Engineer: The target is isoprenyl transferase from Prochlorococcus marinus subsp. pastoris, and the site is a mostly helical patch. The binder is a nanobody, numbered sequentially along its chain.

Target: MRLNNLQLKNNLNLSNKLDKERIPEHIAIIMDGNGRWATKKGLPRSFGHNKGVSVLKEIIKASKNIDCKVLTVYAFSTENWIRPSNEVDFLINLFEKVLKKEISEIHQESIKIKFIGDLSPLPNSLKLLIKSSEALTNNNKKFTLNICVNYGGRQEIVKAAKEIAIKSSSGKIKPSDIDEQLFNSELLTKGSMDPELLIRTSGEKRISNFLLWQLAYSEIYVTDVLWPDFTESEFLKAIIDYQSRNRRFGGIESLSNESFEDSCYSSLSKND

Starting binder: EVQLVESGGGLVQAGGSLRLSCVASGIITDSDFLAWYRQPPGNERDWVATILRKTIVYADSVKGRFTVSRDNAKNTLYLQMNSLEPEDTATYYCWDVLKSIWGQGTLVTVSS

Computed backbone of the complex, before any changes:
């Protein structure tokens, strides 16, 4: 589908509203609503997943165009295994097909692609394709695309705790060495700053076991738009909303610290 | 259908060199995503190196010792292996990543 003149004008107007100095460096997205979209149209759920791939490609391009550095997407959670097996098989086969089709262009665009999660239950052909794709793109520096596959935030935290426990029992670290920086070094997102903006489509207002450690300070944007209907325009609106929030240079508490220390505790006993 | 045939394996002493060849029955171009893998005895296949266009990437275990090259006129992918170690003993396979086509492999044995 080609953009009409109204869509192009709208995208330009939204792009002009962006503060180029306050683009989130790392954006995380829960891409929800593929199945619901297909069902609302009387289509098999697989059609929603296919459309969702096209949308992801558009958003990757949009992210690079605004000079965002990292995009992390929740493609397949550990909880998705409870879906009917034919849908799970379809999703896995679609993933492999799309990666084969797109990896050459991803590399040409200087995108580093990383797959985050437990890959062990995936078919061996897909695991080898992933390994080769990560190797091919590992030295690309313009943009990083993290694809969370069979990922769970609680599972990642438990794995990090196990690794730290092993290192402590072997004497490589002491318990007193354990802090947020050390813990973060055991996460699959190490080497990237935490996401500044989380976008969730399909209207659900929850985290769904996504990036539980990394999202601690993220702004959260929820839209009722289903992922297959999500556009560059909707993406730009989320970023504009992010920029309109009351975040101040050098720390959000500089003005609030004075007001908070002096007045907040004396006046806020009724806050609920 | 494209077929891949590896050759050049054999027995070599530690510190020695070998050059492996992978000949394709069809045309190889710079846009082909090709890789070398190896399977040590009793183990899974391990990634060795990858080539697509001008990008060549090596596993840490072989970096600095192995070199990949491609001769499109001969439809051949090469793996030059220098400073071989007993741990490099494996069957070496070339793989067309996107077509999921494997060669039959060529055995490399490095004696100490």
């Amino acid at each position: 589908m080609r953009l009409n003149n109204l869509q192009l004008k709208n995208n330009l107007n939204l792009s002009n509203k962006l503060d180029k100095e306050r683009i989130p460096e790392h954006i995380a997205i829960i891409m929800d609503g593929n199945g619901r979209w297909a069902t609302k149209k009387g289509l098999p759920r697989s059609f929603g997943h296919n459309k969702g791939v096209s949308v992801l490609k558009e958003i990757i391009k949009a992210s690079k165009n605004i000079d965002c550095k990292v995009l992390t997407v929740y493609a397949f959670s550990t909880e998705n295994w409870i879906r009917p097996s034919n849908e799970v098989d379809f999703l896995i086969n679609l993933f492999e097909k799309v990666l084969k089709k797109e990896i050459s262009e991803i590399h040409q665009e200087s995108i580093k692609i990383k797959f985050i999660g437990d890959l062990s239950p995936l078919p061996n052909s897909l695991k080898l394709l992933i390994k080769s794709s990560e190797a091919l793109t590992n030295n690309n520096k313009k943009f990083t695309l993290n694809i969370c596959v069979n990922y769970g935030g609680r599972q990642e935290i438990v794995k990090a705790a196990k690794e730290i426990a092993i290192k402590s029992s072997s004497g490589k670290i002491k318990p007193s060495d354990i802090d947020e920086q050390l813990f973060n070094s055991e996460l699959l997102t190490k080497g990237s700053m935490d996401p500044e903006l989380l976008i969730r489509t399909s209207g659900e207002k929850r985290i769904s076991n996504f990036l539980l450690w990394q999202l601690a300070y993220s702004e959260i944007y929820v839209t009722d738009v289903l992922w297959p209907d999500f556009t560059e325009s909707e993406f730009l609106k989320a970023i504009i909303d992010y920029q309109s929030r009351n975040r101040r240079f050098g720390g959000i508490e500089s003005l609030s610290n004075e007001s908070f220390e002096d007045s907040c505790y004396s006046s806020l006993s009724k806050n609920d | 259908e494209v077929q891949l045939v590896e050759s050049g394996g054999g027995l070599v002493q530690a510190g020695g060199s070998l050059r492996l060849s992978c000949v394709a029955s069809g045309i190889i171009t710079d846009s082909d995503f090709l890789a070398w893998y190896r399977q040590p005895p009793g183990n899974e296949r391990d990634w060795v190196a990858t080539i697509l266009r001008k990008t060549i990437v090596y596993a840490d275990s072989v970096k600095g010792r192995f070199t990949v090259s491609r001769d499109n006129a001969k439809n051949t992918l090469y793996l030059q292996m220098n400073s071989l170690e007993p741990e490099d003993t494996a069957t070496y396979y070339c793989w067309d990543v996107l077509k999921s086509i494997w060669g039959q492999g060529t055995l490399v044995t490095v004696s100490s």

Analyst: All structures and outcomes here are computed predictions, not measurements.

Engineer: Binder Leu52 in CDR2 touches target Ser104 and Leu136, and Leu98 in CDR3 touches target Lys100. How does the L52R, L98F mutant fare against the start?

Analyst: Far worse, with no reliable pose predicted. Charge beside target Leu136 may be costly, but neither replacement is isolated.

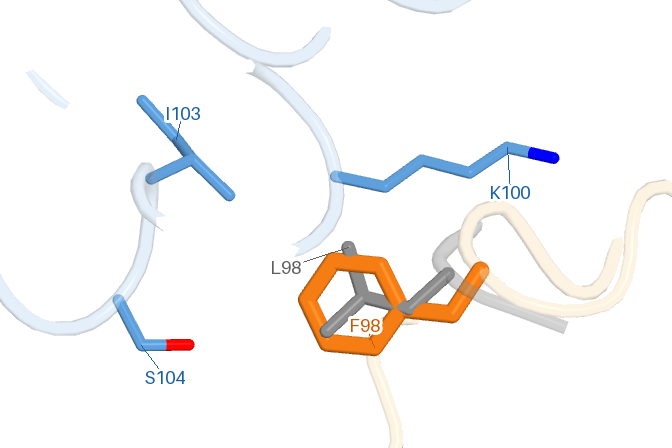
L98F near target Lys100, Ile103 and Ser104, with the old side chain gray, the new orange and target residues blue. Each close-up shows one of several predicted models, with close polar atoms joined by dashes; the description keeps to bonds found in a majority of the models.

Engineer: Binder Thr50 in CDR2 rests against target Leu136. What happens to binding with T50I?

Analyst: Predicted binding goes up, making this the working design. Ile50 also reaches target Ser132, and binder Asp46 gains a salt bridge to target Lys131. A nonpolar side chain probably suits the neighboring leucine better.

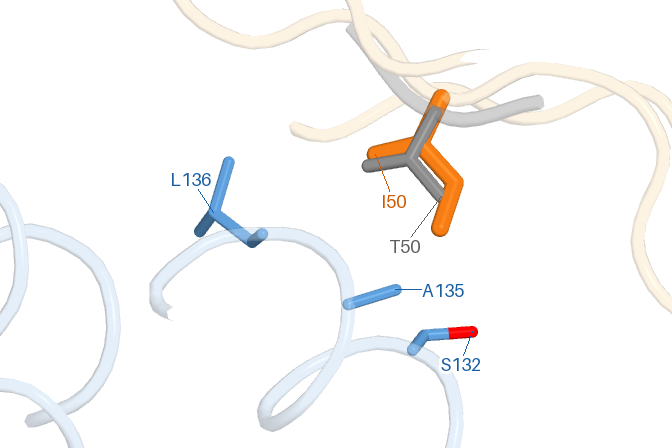
T50I beside target Ser132, Ala135 and Leu136.

Engineer: Binder Ile50 meets target Ser132 and Leu136. Also in CDR2, Arg53 grazes target Gln108, while Thr55 hydrogen-bonds to target His107 and touches Leu136. Rate I50M, R53F and T55V together: helps, hurts, or neutral?

Analyst: Hurts badly, and no dependable pose is predicted. Valine cannot keep that side-chain hydrogen bond, though any of the three could be responsible.

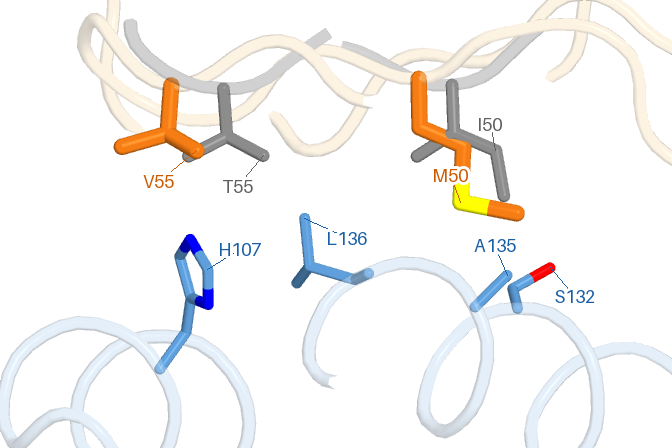
I50M and T55V with target His107, Ser132, Ala135 and Leu136.

Engineer: Binder Trp95 in CDR3 lies against target Leu128. Does W95T, with I50V beside target Ser132 and Leu136, improve binding?

Analyst: Yes, a predicted improvement, and both carry forward. Val50 adds target Ala135, Thr95 only brushes target Leu128, and binder Arg53 gains a hydrogen bond to target Ser104, although binder Tyr37 and Ser100 lose hydrogen bonds. The smaller pair may let the surfaces settle differently.

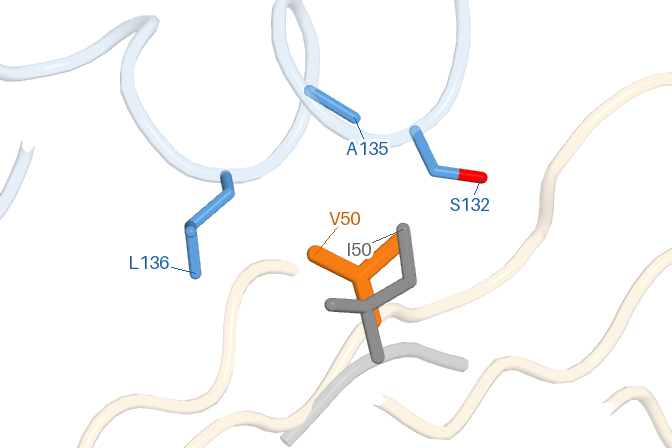
I50V among target Ser132, Ala135 and Leu136.

Engineer: Binder Val50 now touches target Ser132, Ala135 and Leu136, and binder Arg53 bonds to target Ser104. Would V50T with R53L strengthen the grip?

Analyst: No, the predicted grip weakens greatly. Thr50 keeps only target Leu136, Leu53 meets target Gln108 instead of Ser104, and the salt bridge disappears. Lost packing and lost polar contacts may both matter.

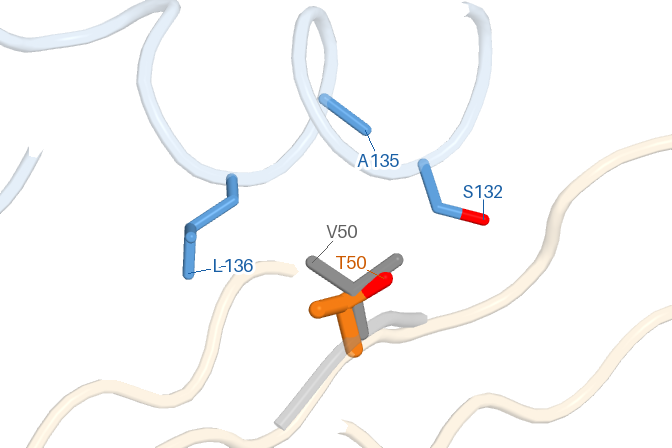
V50T beside target Ser132, Ala135 and Leu136.

Engineer: Binder Phe33 in CDR1 spans target Ile103, Ser132, Ser133 and Leu136, while Ser100 in CDR3 touches target Ser125. Does the F33S, S100V mutant hold on more tightly?

Analyst: Seemingly not; its modelled grip loosens sharply, leaving no trustworthy pose. Serine probably cannot fill the ring's space, though S100V may contribute.

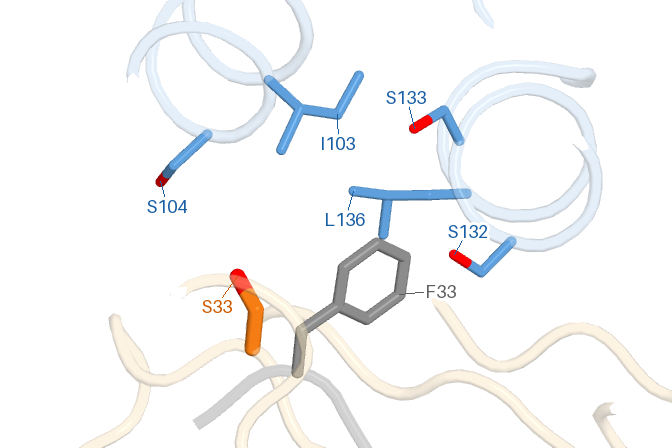
F33S with target Ile103, Ser132, Ser133 and Leu136.

Engineer: F33R replaces that same ring, L52A shortens the side chain on target Ser104 and Leu136, and L98I alters the residue whose backbone bonds to target Lys100. How does this mutant fare against the working design?

Analyst: Far worse, with no convincing placement predicted. Burying a charge while trimming nearby nonpolar contact is a plausible cause.

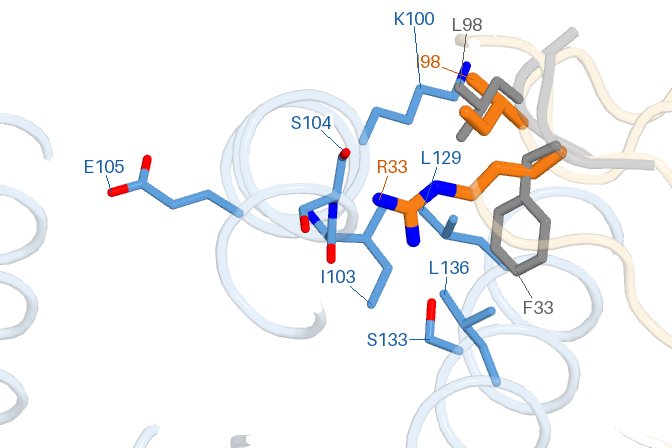
F33R and L98I laid onto the earlier design's pose, near target Lys100, Ile103, Leu129 and Leu136.

Engineer: Binder Val57 in CDR2 touches target Ala135 and Leu136, and Val97 in CDR3 touches target Leu128, Leu129 and Ser132. What happens to binding with V57L and V97F?

Analyst: It is predicted to drop steeply. Leu57 keeps only target Leu136, Phe97 gains no new partners, and binder Leu98 and Ser100 lose their target contacts. The added bulk may displace CDR3.

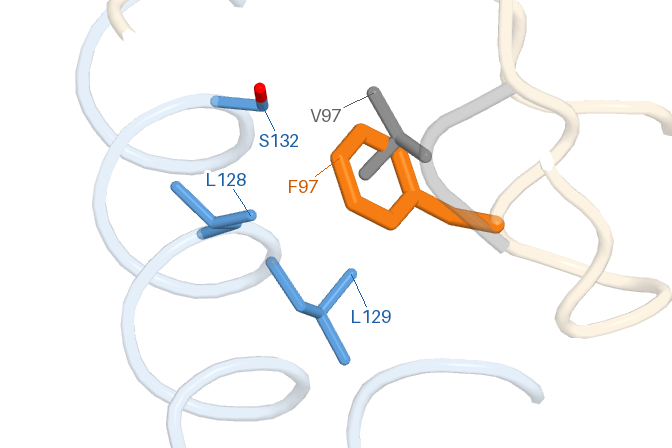
V97F against target Leu128, Leu129 and Ser132.

Engineer: Binder Phe33 and Leu52 share target Leu136 among their contacts. Does F33L with L52V help, hurt, or do neither?

Analyst: It hurts severely, and the predicted pose is uncertain. Both replacements are nonpolar but smaller, suggesting that size and shape matter at one or both positions.

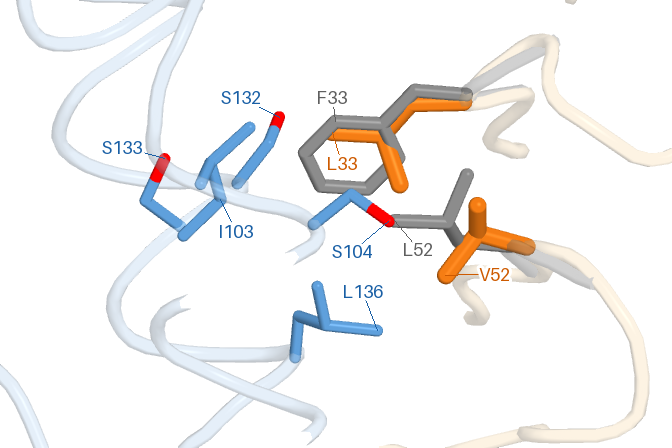
F33L and L52V overlaid on the earlier design's pose, with target Ile103, Ser104, Ser132 and Leu136.

Engineer: Binder Thr55 bonds to target His107, and binder Leu98 lies along target Lys100. Does T55G with L98N improve binding?

Analyst: No, a large predicted regression, without a reliable pose. Glycine removes a hydroxyl and asparagine makes a greasy side chain polar; either could explain it.

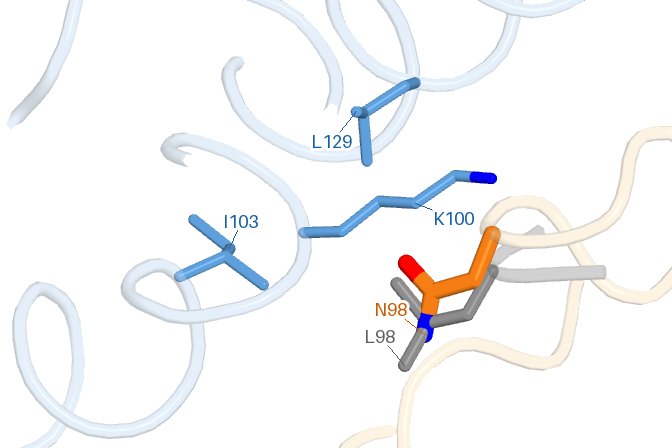
L98N laid onto the earlier design's pose, near target Lys100, Ile103 and Leu129.

Engineer: Binder Val50 still covers target Ser132, Ala135 and Leu136, with binder Arg53 bonded to target Ser104. Would V50T with R53G strengthen the grip?

Analyst: No, the modelled grip is much weaker. Thr50 again keeps only target Leu136, the salt bridge goes, and Gly53 makes no lasting contact. Threonine looks unfavorable, though glycine may also loosen the loop.

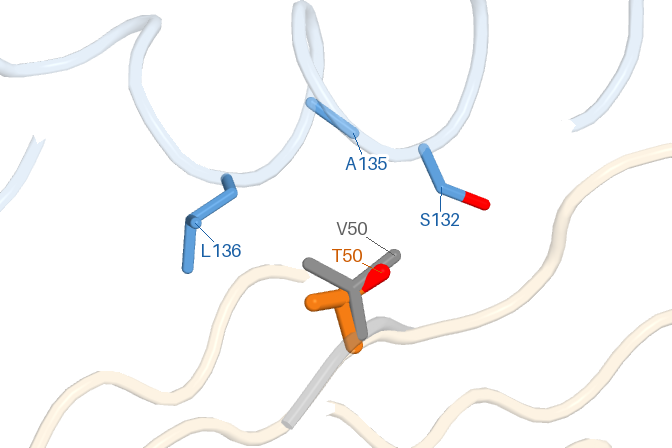
V50T near target Ser132, Ala135 and Leu136.

Engineer: Take R53K alone, at that bond to target Ser104. Does it hold on more tightly?

Analyst: Seemingly not; its predicted grip stays similar, so the working design keeps arginine. Lys53 bonds to the same serine, suggesting that either long, positive side chain serves.

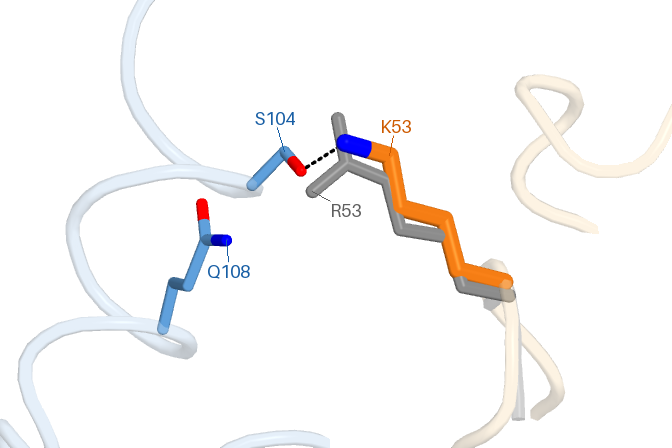
R53K with target Ser104 and Gln108.

Engineer: Binder Arg53, Thr55 and Leu98 bond to target Ser104, His107 and Lys100, respectively. How does the R53K, T55S, L98F mutant fare?

Analyst: It is predicted to fare better and becomes the working design. Lys53 only grazes target Ser104, and Ser55 keeps the bond to target His107. Phe98 retains target Lys100 and adds Ile103 and Leu129. That nonpolar contact plausibly helps, though it is not isolated, and it casts suspicion on L52R in the first mutant.

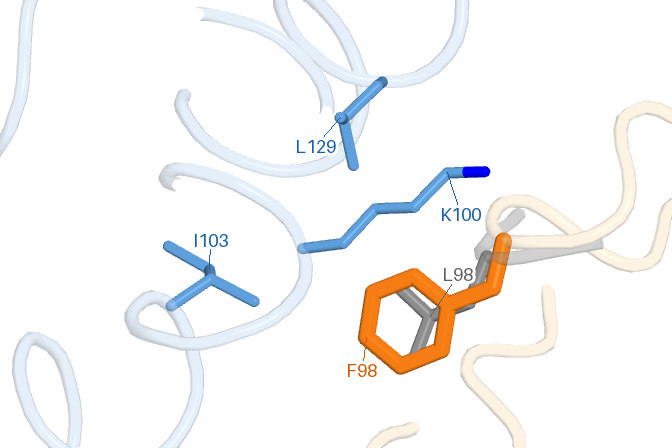
L98F beside target Lys100, Ile103 and Leu129.

Engineer: F98T removes that ring from target Ile103 and Leu129, and V50T changes the contact with target Ser132, Ala135 and Leu136. What happens to binding with both?

Analyst: Predicted binding falls sharply. Thr98 keeps only target Lys100, Thr50 only target Leu136, and the salt bridge is lost again. Reduced nonpolar packing is the likely cause.

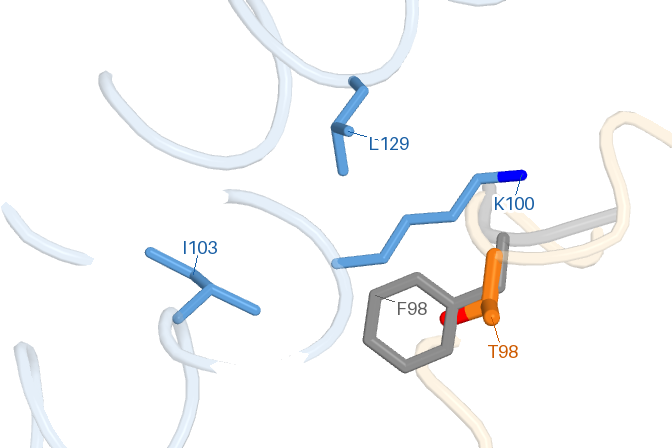
F98T beside target Lys100, Ile103 and Leu129.

Engineer: Which design is best overall?

Analyst: The one carrying T50V, R53K, T55S, W95T and L98F. It is predicted to bind far better than the start, with a confidently modelled interface.

Final binder: EVQLVESGGGLVQAGGSLRLSCVASGIITDSDFLAWYRQPPGNERDWVAVILKKSIVYADSVKGRFTVSRDNAKNTLYLQMNSLEPEDTATYYCTDVFKSIWGQGTLVTVSS

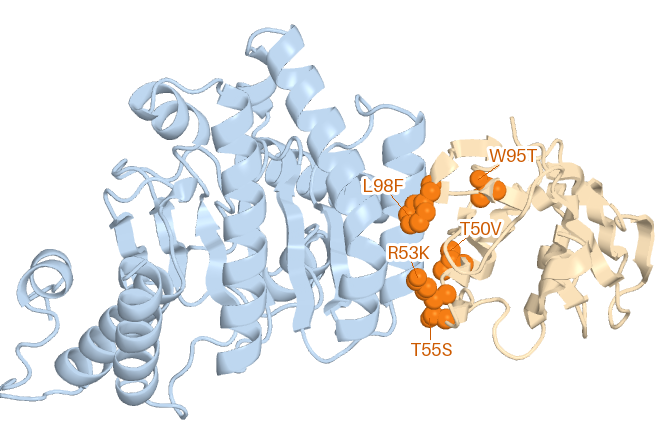
The final complex, with the target pale blue, the binder pale orange and side chains that differ from the start as orange spheres.

Engineer: What does this target want from a binder?

Analyst: The predictions favor well-fitted nonpolar cover over target Ile103, Leu128, Leu129 and Leu136. The binder supplies aromatic rings at 33 and 98, leucine at 52, and compact valines at 50, 57 and 97, supported by framework Tyr37, Trp47 and Trp102. Tryptophan at 95 appears dispensable.

Around that core, they favor a hydroxyl at binder 55 for target His107, binder Asp46 paired with target Lys131, and arginine or lysine at binder 53. They argue against shrinking or charging binder 33 and 52, polar side chains at 50 and 98, and enlarging 57 and 97 together, though most of these warnings rest on combined replacements.